A phenylalanine on a loop, next to a proline, is the landmark of this site on a bacterial S1 motif domain-containing protein. Against it sits a 78-residue minibinder with three helices. All structures and outcomes here are computed rather than measured, with the effect of each substitution inferred from the predicted interface.

Target sequence: MPMSKENCWQDTKHKLPIGTRVCGQVTKHQPFGFFVVLPDVEFEGLIQITDIKDEGHVMPSEFPEIGSTVEAVVLGFKELGRQVWLGIKPSQMRCSNLPNNR

Starting binder: SNSFSSSAMKILIKIAKKVKKRLKKLGVDVDEEDDEKLNKIIKKIAKKVLKKKYGDIEDDKTIDNIASVVKDIIKKNS

Structure prediction before any mutation:
Amino acid sequence: MPMSKENCWQDTKHKLPIGTRVCGQVTKHQPFGFFVVLPDVEFEGLIQITDIKDEGHVMPSEFPEIGSTVEAVVLGFKELGRQVWLGIKPSQMRCSNLPNNR
Amino acid sequence: SNSFSSSAMKILIKIAKKVKKRLKKLGVDVDEEDDEKLNKIIKKIAKKVLKKKYGDIEDDKTIDNIASVVKDIIKKNS
Repeated sequence: MPMSKENCWQDTKHKLPIGTRVCGQVTKHQPFGFFVVLPDVEFEGLIQITDIKDEGHVMPSEFPEIGSTVEAVVLGFKELGRQVWLGIKPSQMRCSNLPNNR
Repeated sequence: SNSFSSSAMKILIKIAKKVKKRLKKLGVDVDEEDDEKLNKIIKKIAKKVLKKKYGDIEDDKTIDNIASVVKDIIKKNS
């Protein structure tokens, strides 16, 4: 059942609320960050260079290797490009939803 | 091996070259110039190059990080 691009985007935002942890495979490095492909998601994930570590600036040579898998947390959504905005900072990952029984 | 990140570095090197050219015209020594002035020059050029290639880059913190990287590239090669 094909959906419009806008309907798929709205569905993606409902499936991936802010704070959700996801795993993605790195596909591309850019000066401003790196992109991942997410399972069962039509839209790219973007980890901005400012969402990689808590202190200091990041060189693109420090990005995870293309083809590798990274765990990230949903920070929000970039509406202009329909990108899932992700973070991998330790502080961002600590603030994600946690299991309660352990 | 860094072959996977070469396109990102190519763009950063392009910005660094444009910055070096501008600094030479202004008579600015990168090692002795105030970082605030240097950062302003780098950010202006970086925004222009990145906007042309990728469209709007709206996040000032991202531009700040890119400028810091470009500054490191310039100082490493001087």

That pair is the target's P31 and F32. The binder's first helix lies against target H29, Q30, P31 and P60, and the second reaches Q30, P31 and F32. The third runs from P31 and F32 across to another loop bearing H57, V58 and M59. Each trial alters the best binder so far, the parent, and is compared with it.

## Trial 1: A8N

A8N may leave the binder less potent than its parent, according to the prediction. The alanine, on the first helix, nestles against target H29, Q30, P31 and P60; with asparagine, the binder cannot be placed reliably. A polar amide probably suits this proline-lined spot poorly.

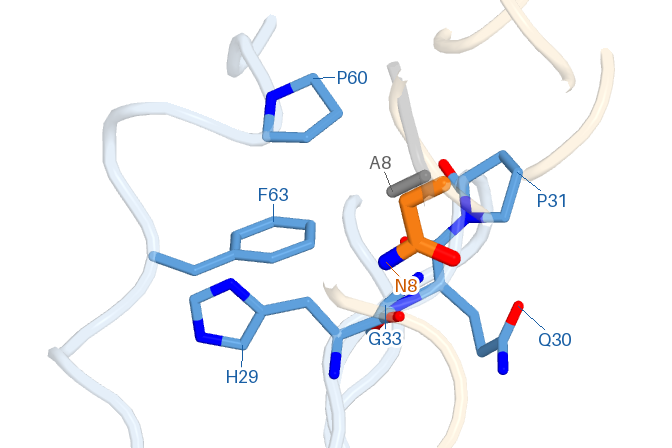
A8N laid onto the parent's pose near target H29, Q30, P31 and P60, with the old side chain gray, the new one orange and target residues blue. The close-ups each come from a single predicted structure, whose polar contacts are dashed; the text counts only contacts that most of the models share.

## Trial 2: D72M

D72M improves predicted affinity. The aspartate, on the third helix, hydrogen-bonds to target H57, whereas the methionine only grazes target M59. So light a contact hardly explains the gain, though the hydrogen bond appears dispensable. D72M is carried forward.

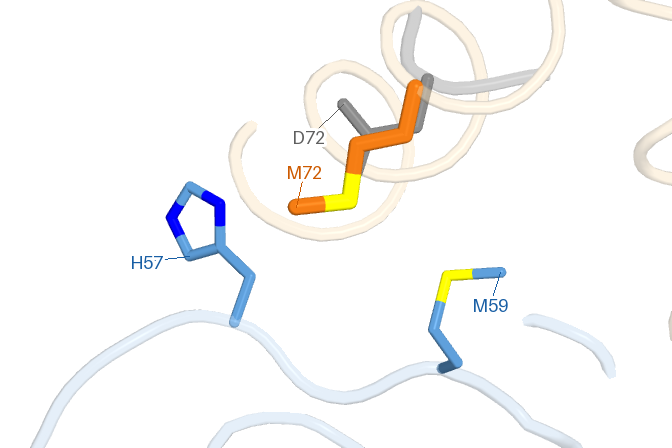
D72M beside target H57 and M59.

## Trial 3: L12K+D59Y

The predicted outcome of L12K+D59Y is a large loss. In the parent, L12 on the first helix rests on target P31 and P60, and the binder's loop residue D59 hydrogen-bonds to target Q48. The variant has no dependable pose. A charge against two prolines looks costly, but this trial cannot separate the two substitutions.

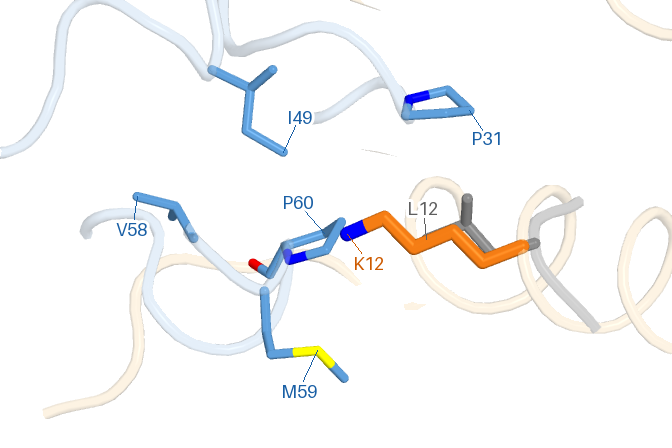
L12K laid onto the parent's pose near target P31, M59 and P60.

## Trial 4: V69P

What V69P does to modelled binding is reduce it. The valine leans on target M59, and with proline the docking becomes uncertain. Proline lacks the backbone NH a helix needs, so it may distort the third helix where it meets the target.

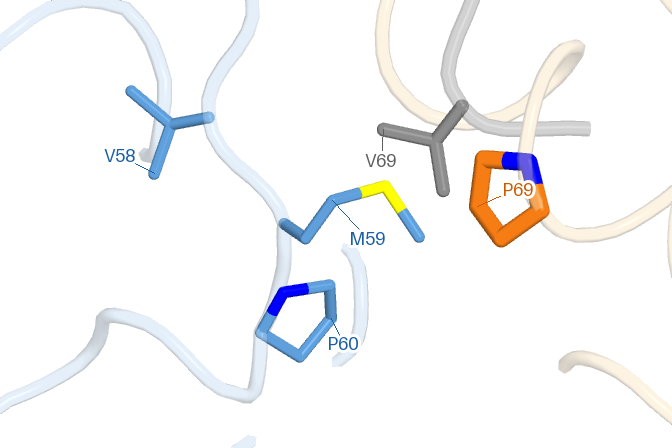
V69P near target V58, M59 and P60.

## Trial 5: A8Y+D64N

A8Y+D64N is predicted to make the binder less potent. The parent's A8 sits against target H29 and Q30, while D64, on the third helix, just brushes target H57. No clear pose emerges for the variant. Tyrosine may be too bulky or too polar here, although D64N could contribute.

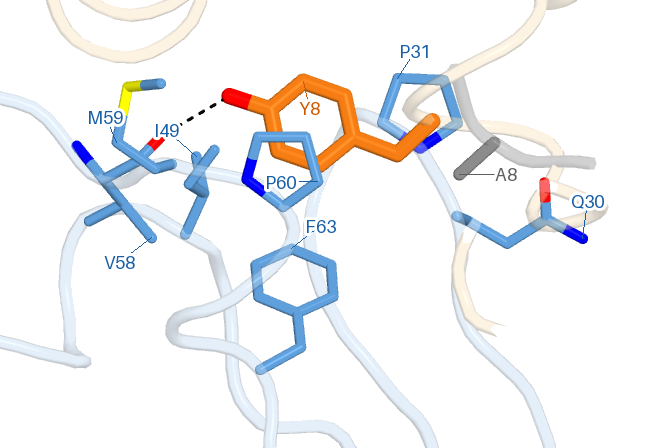
A8Y near target Q30, P31, P60 and F63.

## Trial 6: A8L

A8L leaves predicted affinity about where it is. Where alanine meets target H29 and Q30, leucine reaches Q30, P31, P60 and F63. Meanwhile, binder L12 loses target P31, and binder T62 loses a hydrogen bond to target Q48. There is apparently room for a larger nonpolar group, but its gains may be offset by those losses. The parent keeps alanine.

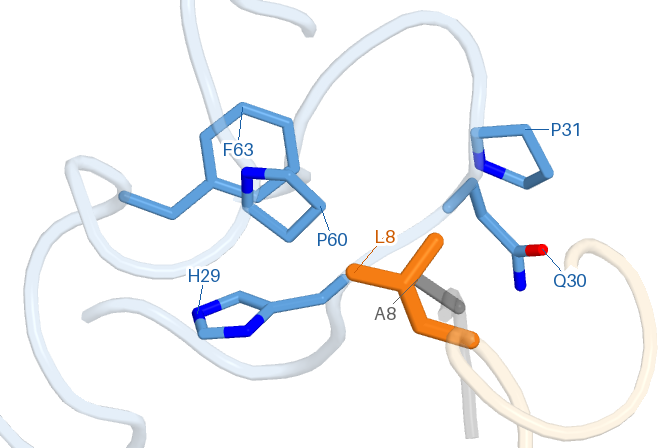
A8L among target H29, Q30, P31, P60 and F63.

## Trial 7: L12I

The computed outcome of L12I is essentially no change. Leucine touches target P31 and P60, isoleucine only P60, and binder F4 also comes away from target I66. Hydrophobic character seems to matter more here than exact shape. Leucine stays.

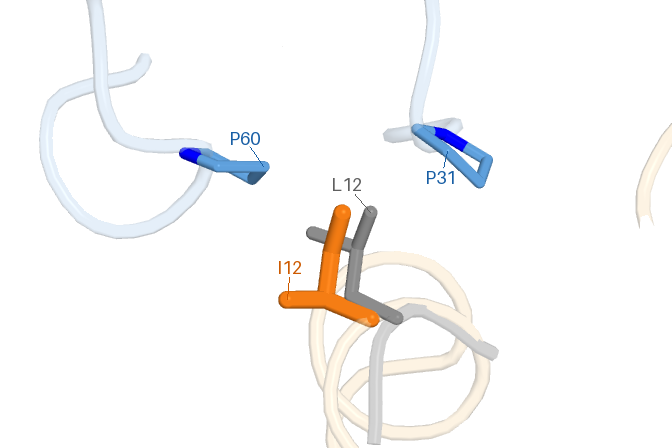
L12I beside target P31 and P60.

## Trial 8: L50Y+N65K

L50Y+N65K sharply reduces predicted binding. Binder L50, on the second helix, contacts target P31. Binder N65, on the third, fits against target I49 and H57 and hydrogen-bonds to the backbone of V58. The variant cannot be docked with confidence. Lysine would struggle to reproduce that short polar link, but the tyrosine may also be responsible.

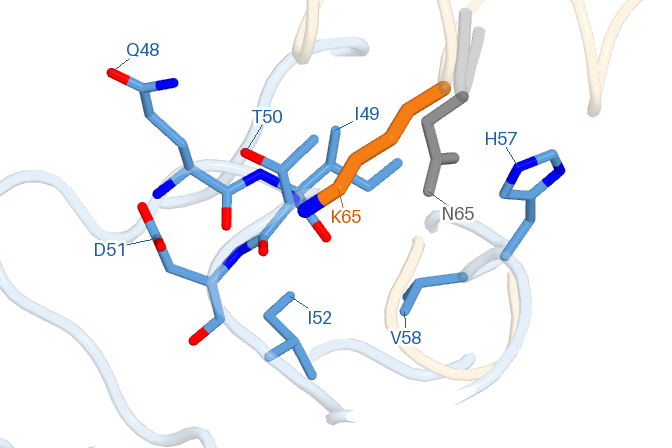
N65K laid onto the parent's pose near target I49, H57 and V58.

## Trial 9: N65L

N65L may render the binder far less potent, judging by the model. The parent's fit against target I49, H57 and V58 gives way to an uncertain pose. Leucine is close to asparagine in size but cannot hydrogen-bond through its side chain, which points to the bond with the V58 backbone as the important feature.

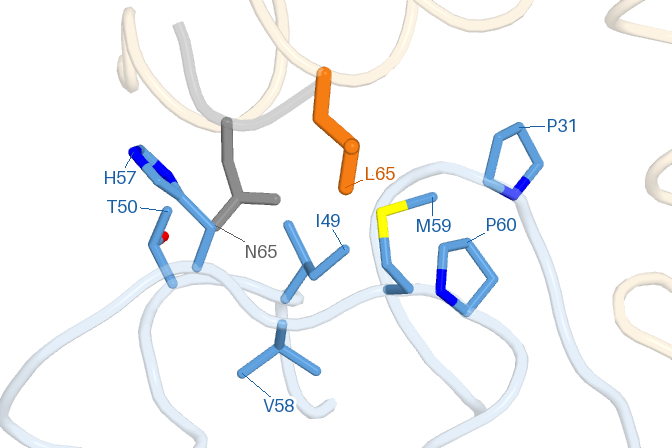
N65L near target I49, H57 and V58.

## Trial 10: N65E

N65E greatly weakens predicted affinity, and again no reliable pose replaces the asparagine's contacts with target I49, H57 and V58. Polarity alone seems insufficient. Glutamate is longer and charged, and its carboxylate accepts hydrogen bonds, whereas an amide can also donate them.

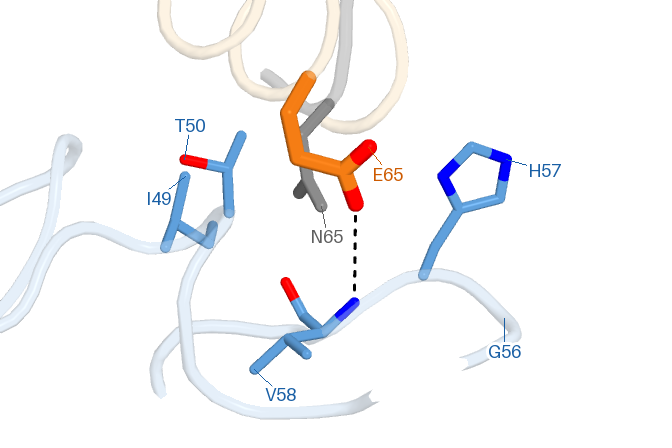
N65E near target I49, H57 and V58.

## Trial 11: I66K+S68K

For I66K+S68K, the modelled outcome is a large loss. On the parent's third helix, I66 covers target P31 and F32, and S68 lies against target H57 and hydrogen-bonds to it. The variant finds no convincing placement. Either lysine could be the cause, one by bringing charge to a nonpolar patch, the other by crowding the histidine.

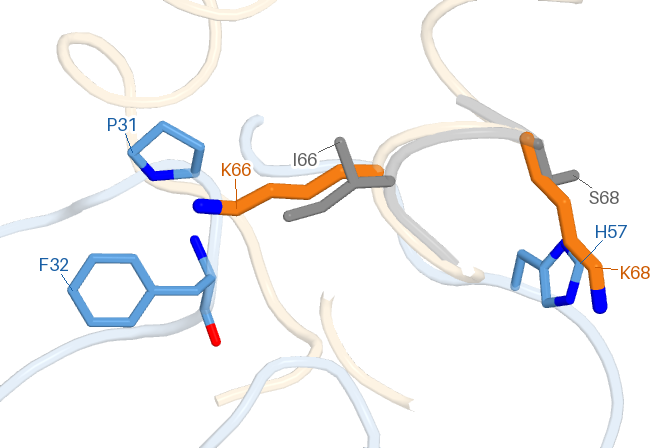
I66K+S68K laid onto the parent's pose near target P31, F32 and H57.

## Trial 12: F4Y+N65F

What F4Y+N65F does to predicted binding is cut it steeply. Binder F4, in the N-terminal loop, rests on target I66 in the parent, and the variant's pose is unresolved. Losing the amide that binds the target's V58 backbone fits the other results at binder position 65, though the effect of F4Y cannot be read separately.

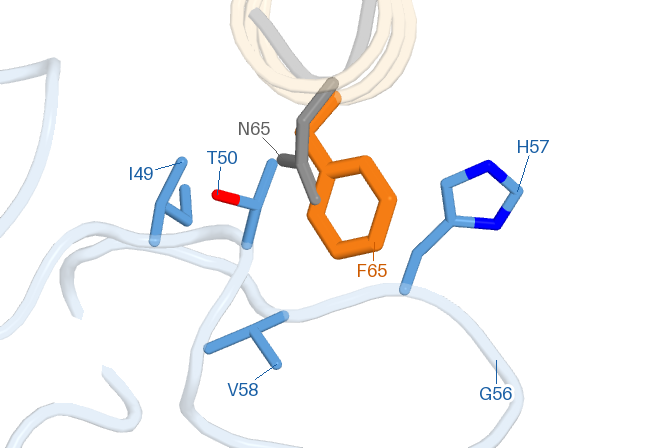
N65F near target I49, H57 and V58.

## Trial 13: V69N

V69N is expected to render the binder far more potent. Asparagine keeps the valine's contact with target M59 and adds a hydrogen bond to the backbone of target V58. Elsewhere, binder A8 gains target P60, while binder F4 loses target I66. The likely explanation is that two asparagines, about a helical turn apart, now hold the same stretch of backbone. V69N joins the parent.

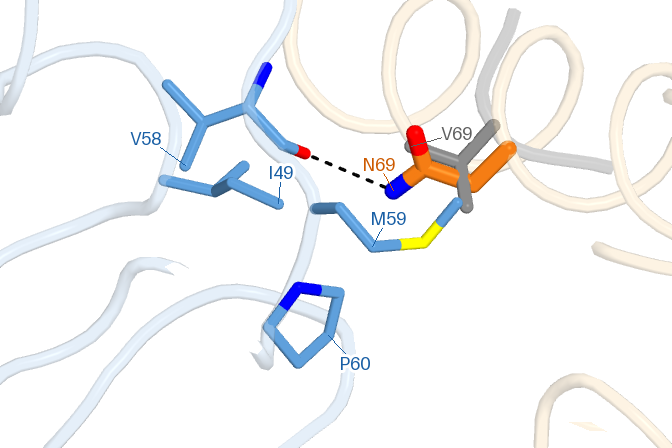
V69N beside target I49, V58, M59 and P60.

## Trial 14: D59A

D59A weakens computed affinity. By now the binder's aspartate only skims target Q48, and alanine does the same, so the contacts do not account for the loss. The aspartate may help organize the loop leading into the third helix.

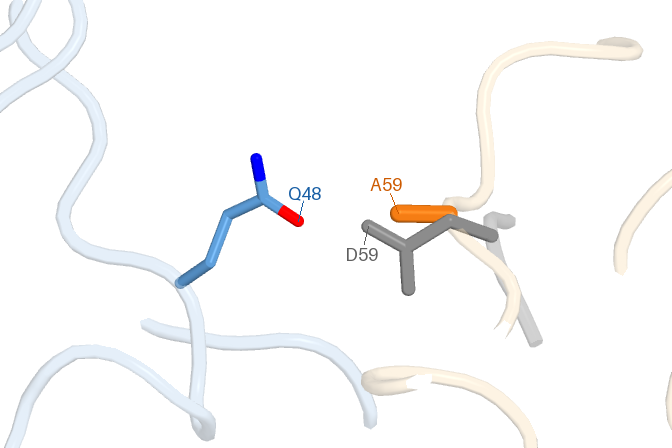
D59A near target Q48.

## Trial 15: M9V+E58F

The predicted outcome of M9V+E58F is an improvement. On the first helix, valine trades the methionine's contact with target M59 for one with P60. In the binder's loop, phenylalanine settles against target F32, where glutamate has no steady partner. Binder F4 regains target I66, while binder A8 and L50 lose target P31 and binder Y54 loses its packing against Q30.

Both new contacts pair nonpolar surfaces, and either could supply the gain. The two substitutions are carried forward together.

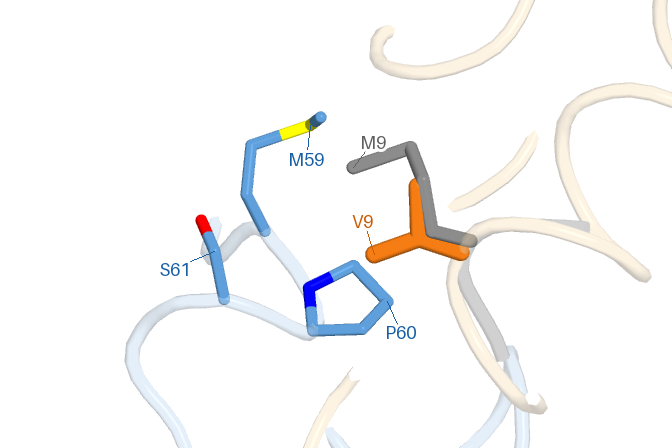
M9V beside target M59, P60 and S61.

## Trial 16: A8G+F58Y

A8G+F58Y reduces modelled binding by a wide margin. Alanine sits firmly against target H29, Q30 and P60, whereas glycine makes only glancing contact with these and P31. Tyrosine keeps the phenylalanine's contact with target F32. Binder Y54 picks up packing against target Q30 and P31, and binder F4 loses target I66. Glycine, with no methyl group and little liking for helices, is a plausible cause, but the tyrosine's hydroxyl cannot be excluded.

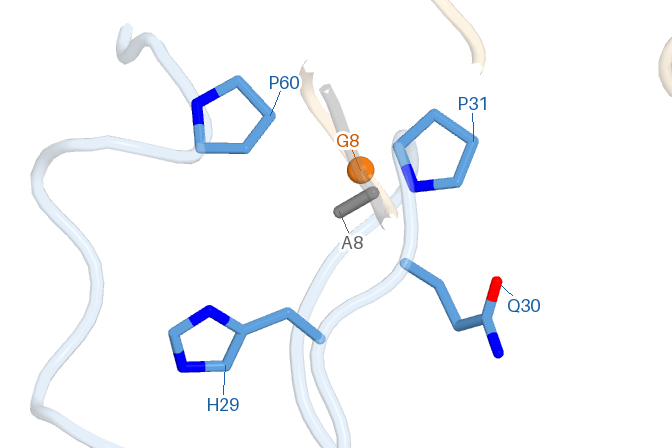
A8G near target H29, Q30, P31 and P60.

## Trial 17: I66D

I66D is predicted to leave the binder far less potent. The isoleucine covers target P31 and F32, and with aspartate no trustworthy pose remains. Those rings offer a carboxylate little in return for the water it would shed, so this position probably needs a hydrophobic side chain.

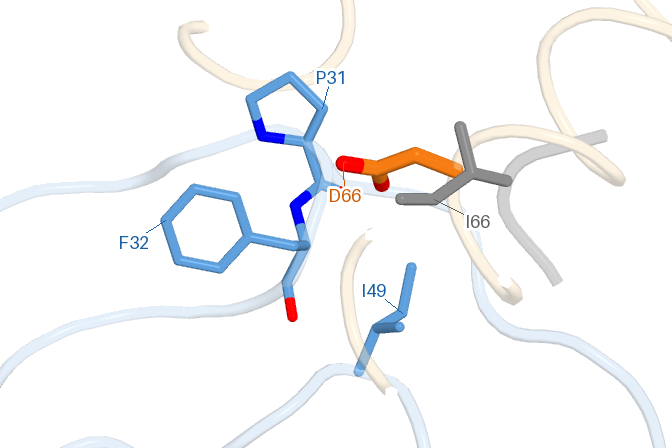
I66D laid onto the parent's pose near target P31, F32 and I49.

## Trial 18: L12K

L12K greatly weakens predicted affinity. The parent's leucine now lies on target M59 and P60, and with lysine the model cannot settle on a placement. Here lysine is enough to cause a large loss without D59Y. Since isoleucine is tolerated, charge against a nonpolar surface is the likely problem.

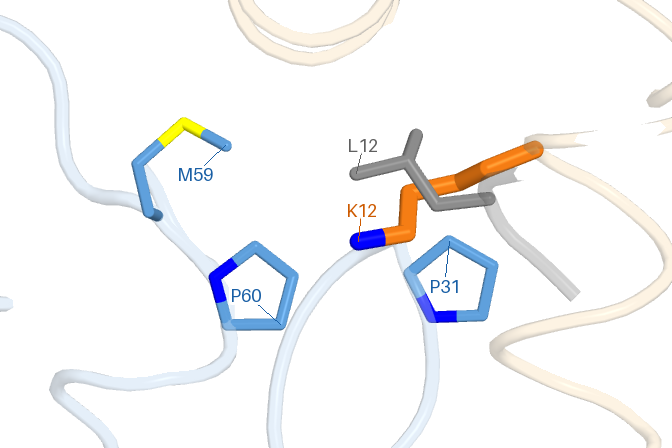
L12K near target P31, M59 and P60.

## Trial 19: A8S

The computed outcome of A8S is a loss. Serine keeps the alanine's contacts with target H29 and Q30 but gives up P60. As with asparagine, a polar group seems less welcome here than alanine's methyl or leucine's hydrocarbon.

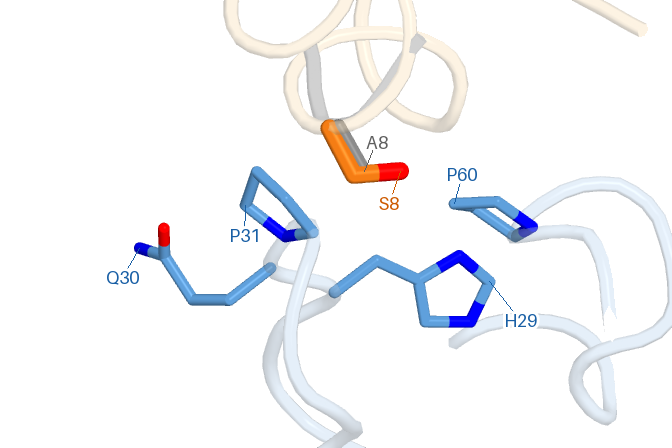
A8S beside target H29, Q30, P31 and P60.

## What this target wants

The best design comes from trial 15 and carries M9V+E58F+V69N+D72M. Its modelled interface is confident, and it is predicted to bind far better than the starting binder.

Final binder: SNSFSSSAVKILIKIAKKVKKRLKKLGVDVDEEDDEKLNKIIKKIAKKVLKKKYGDIFDDKTIDNIASNVKMIIKKNS

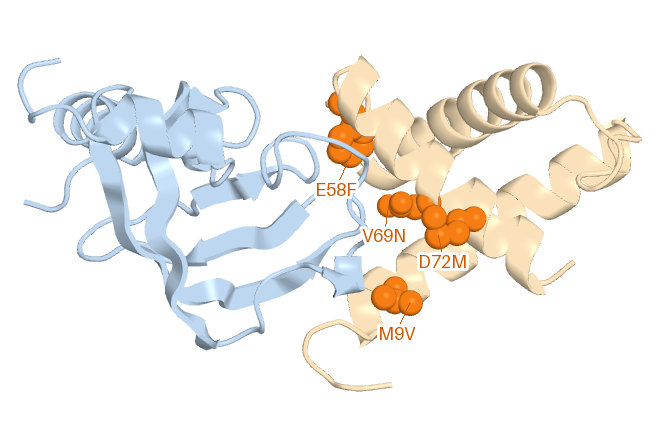
The final complex, with the target pale blue, the binder pale orange and the side chains that differ from the start shown as orange spheres.

The predictions most clearly favor asparagines at binder positions 65 and 69, both hydrogen-bonded to the backbone of target V58. Every variant that replaces N65 fares far worse, and introducing N69 gives the largest predicted gain.

Around this polar anchor they favor nonpolar cover. Binder I66 lies over target P31 and F32, and leucine or isoleucine at binder position 12 meets target P60. Binder position 8 takes alanine or leucine against the surface around target Q30 and P60. Valine at binder position 9 and phenylalanine at 58 are favored as a pair, facing target P60 and F32 respectively. Methionine is preferred to aspartate at binder position 72, and aspartate to alanine at 59, for reasons the contacts leave open. Binder I11, Y54 and T62 complete the cover of target Q30, P31 and F32, though none is varied here.

The predictions disfavor charge at binder positions 12 and 66, polar side chains at 8, proline at 69, and giving up the amide at 65.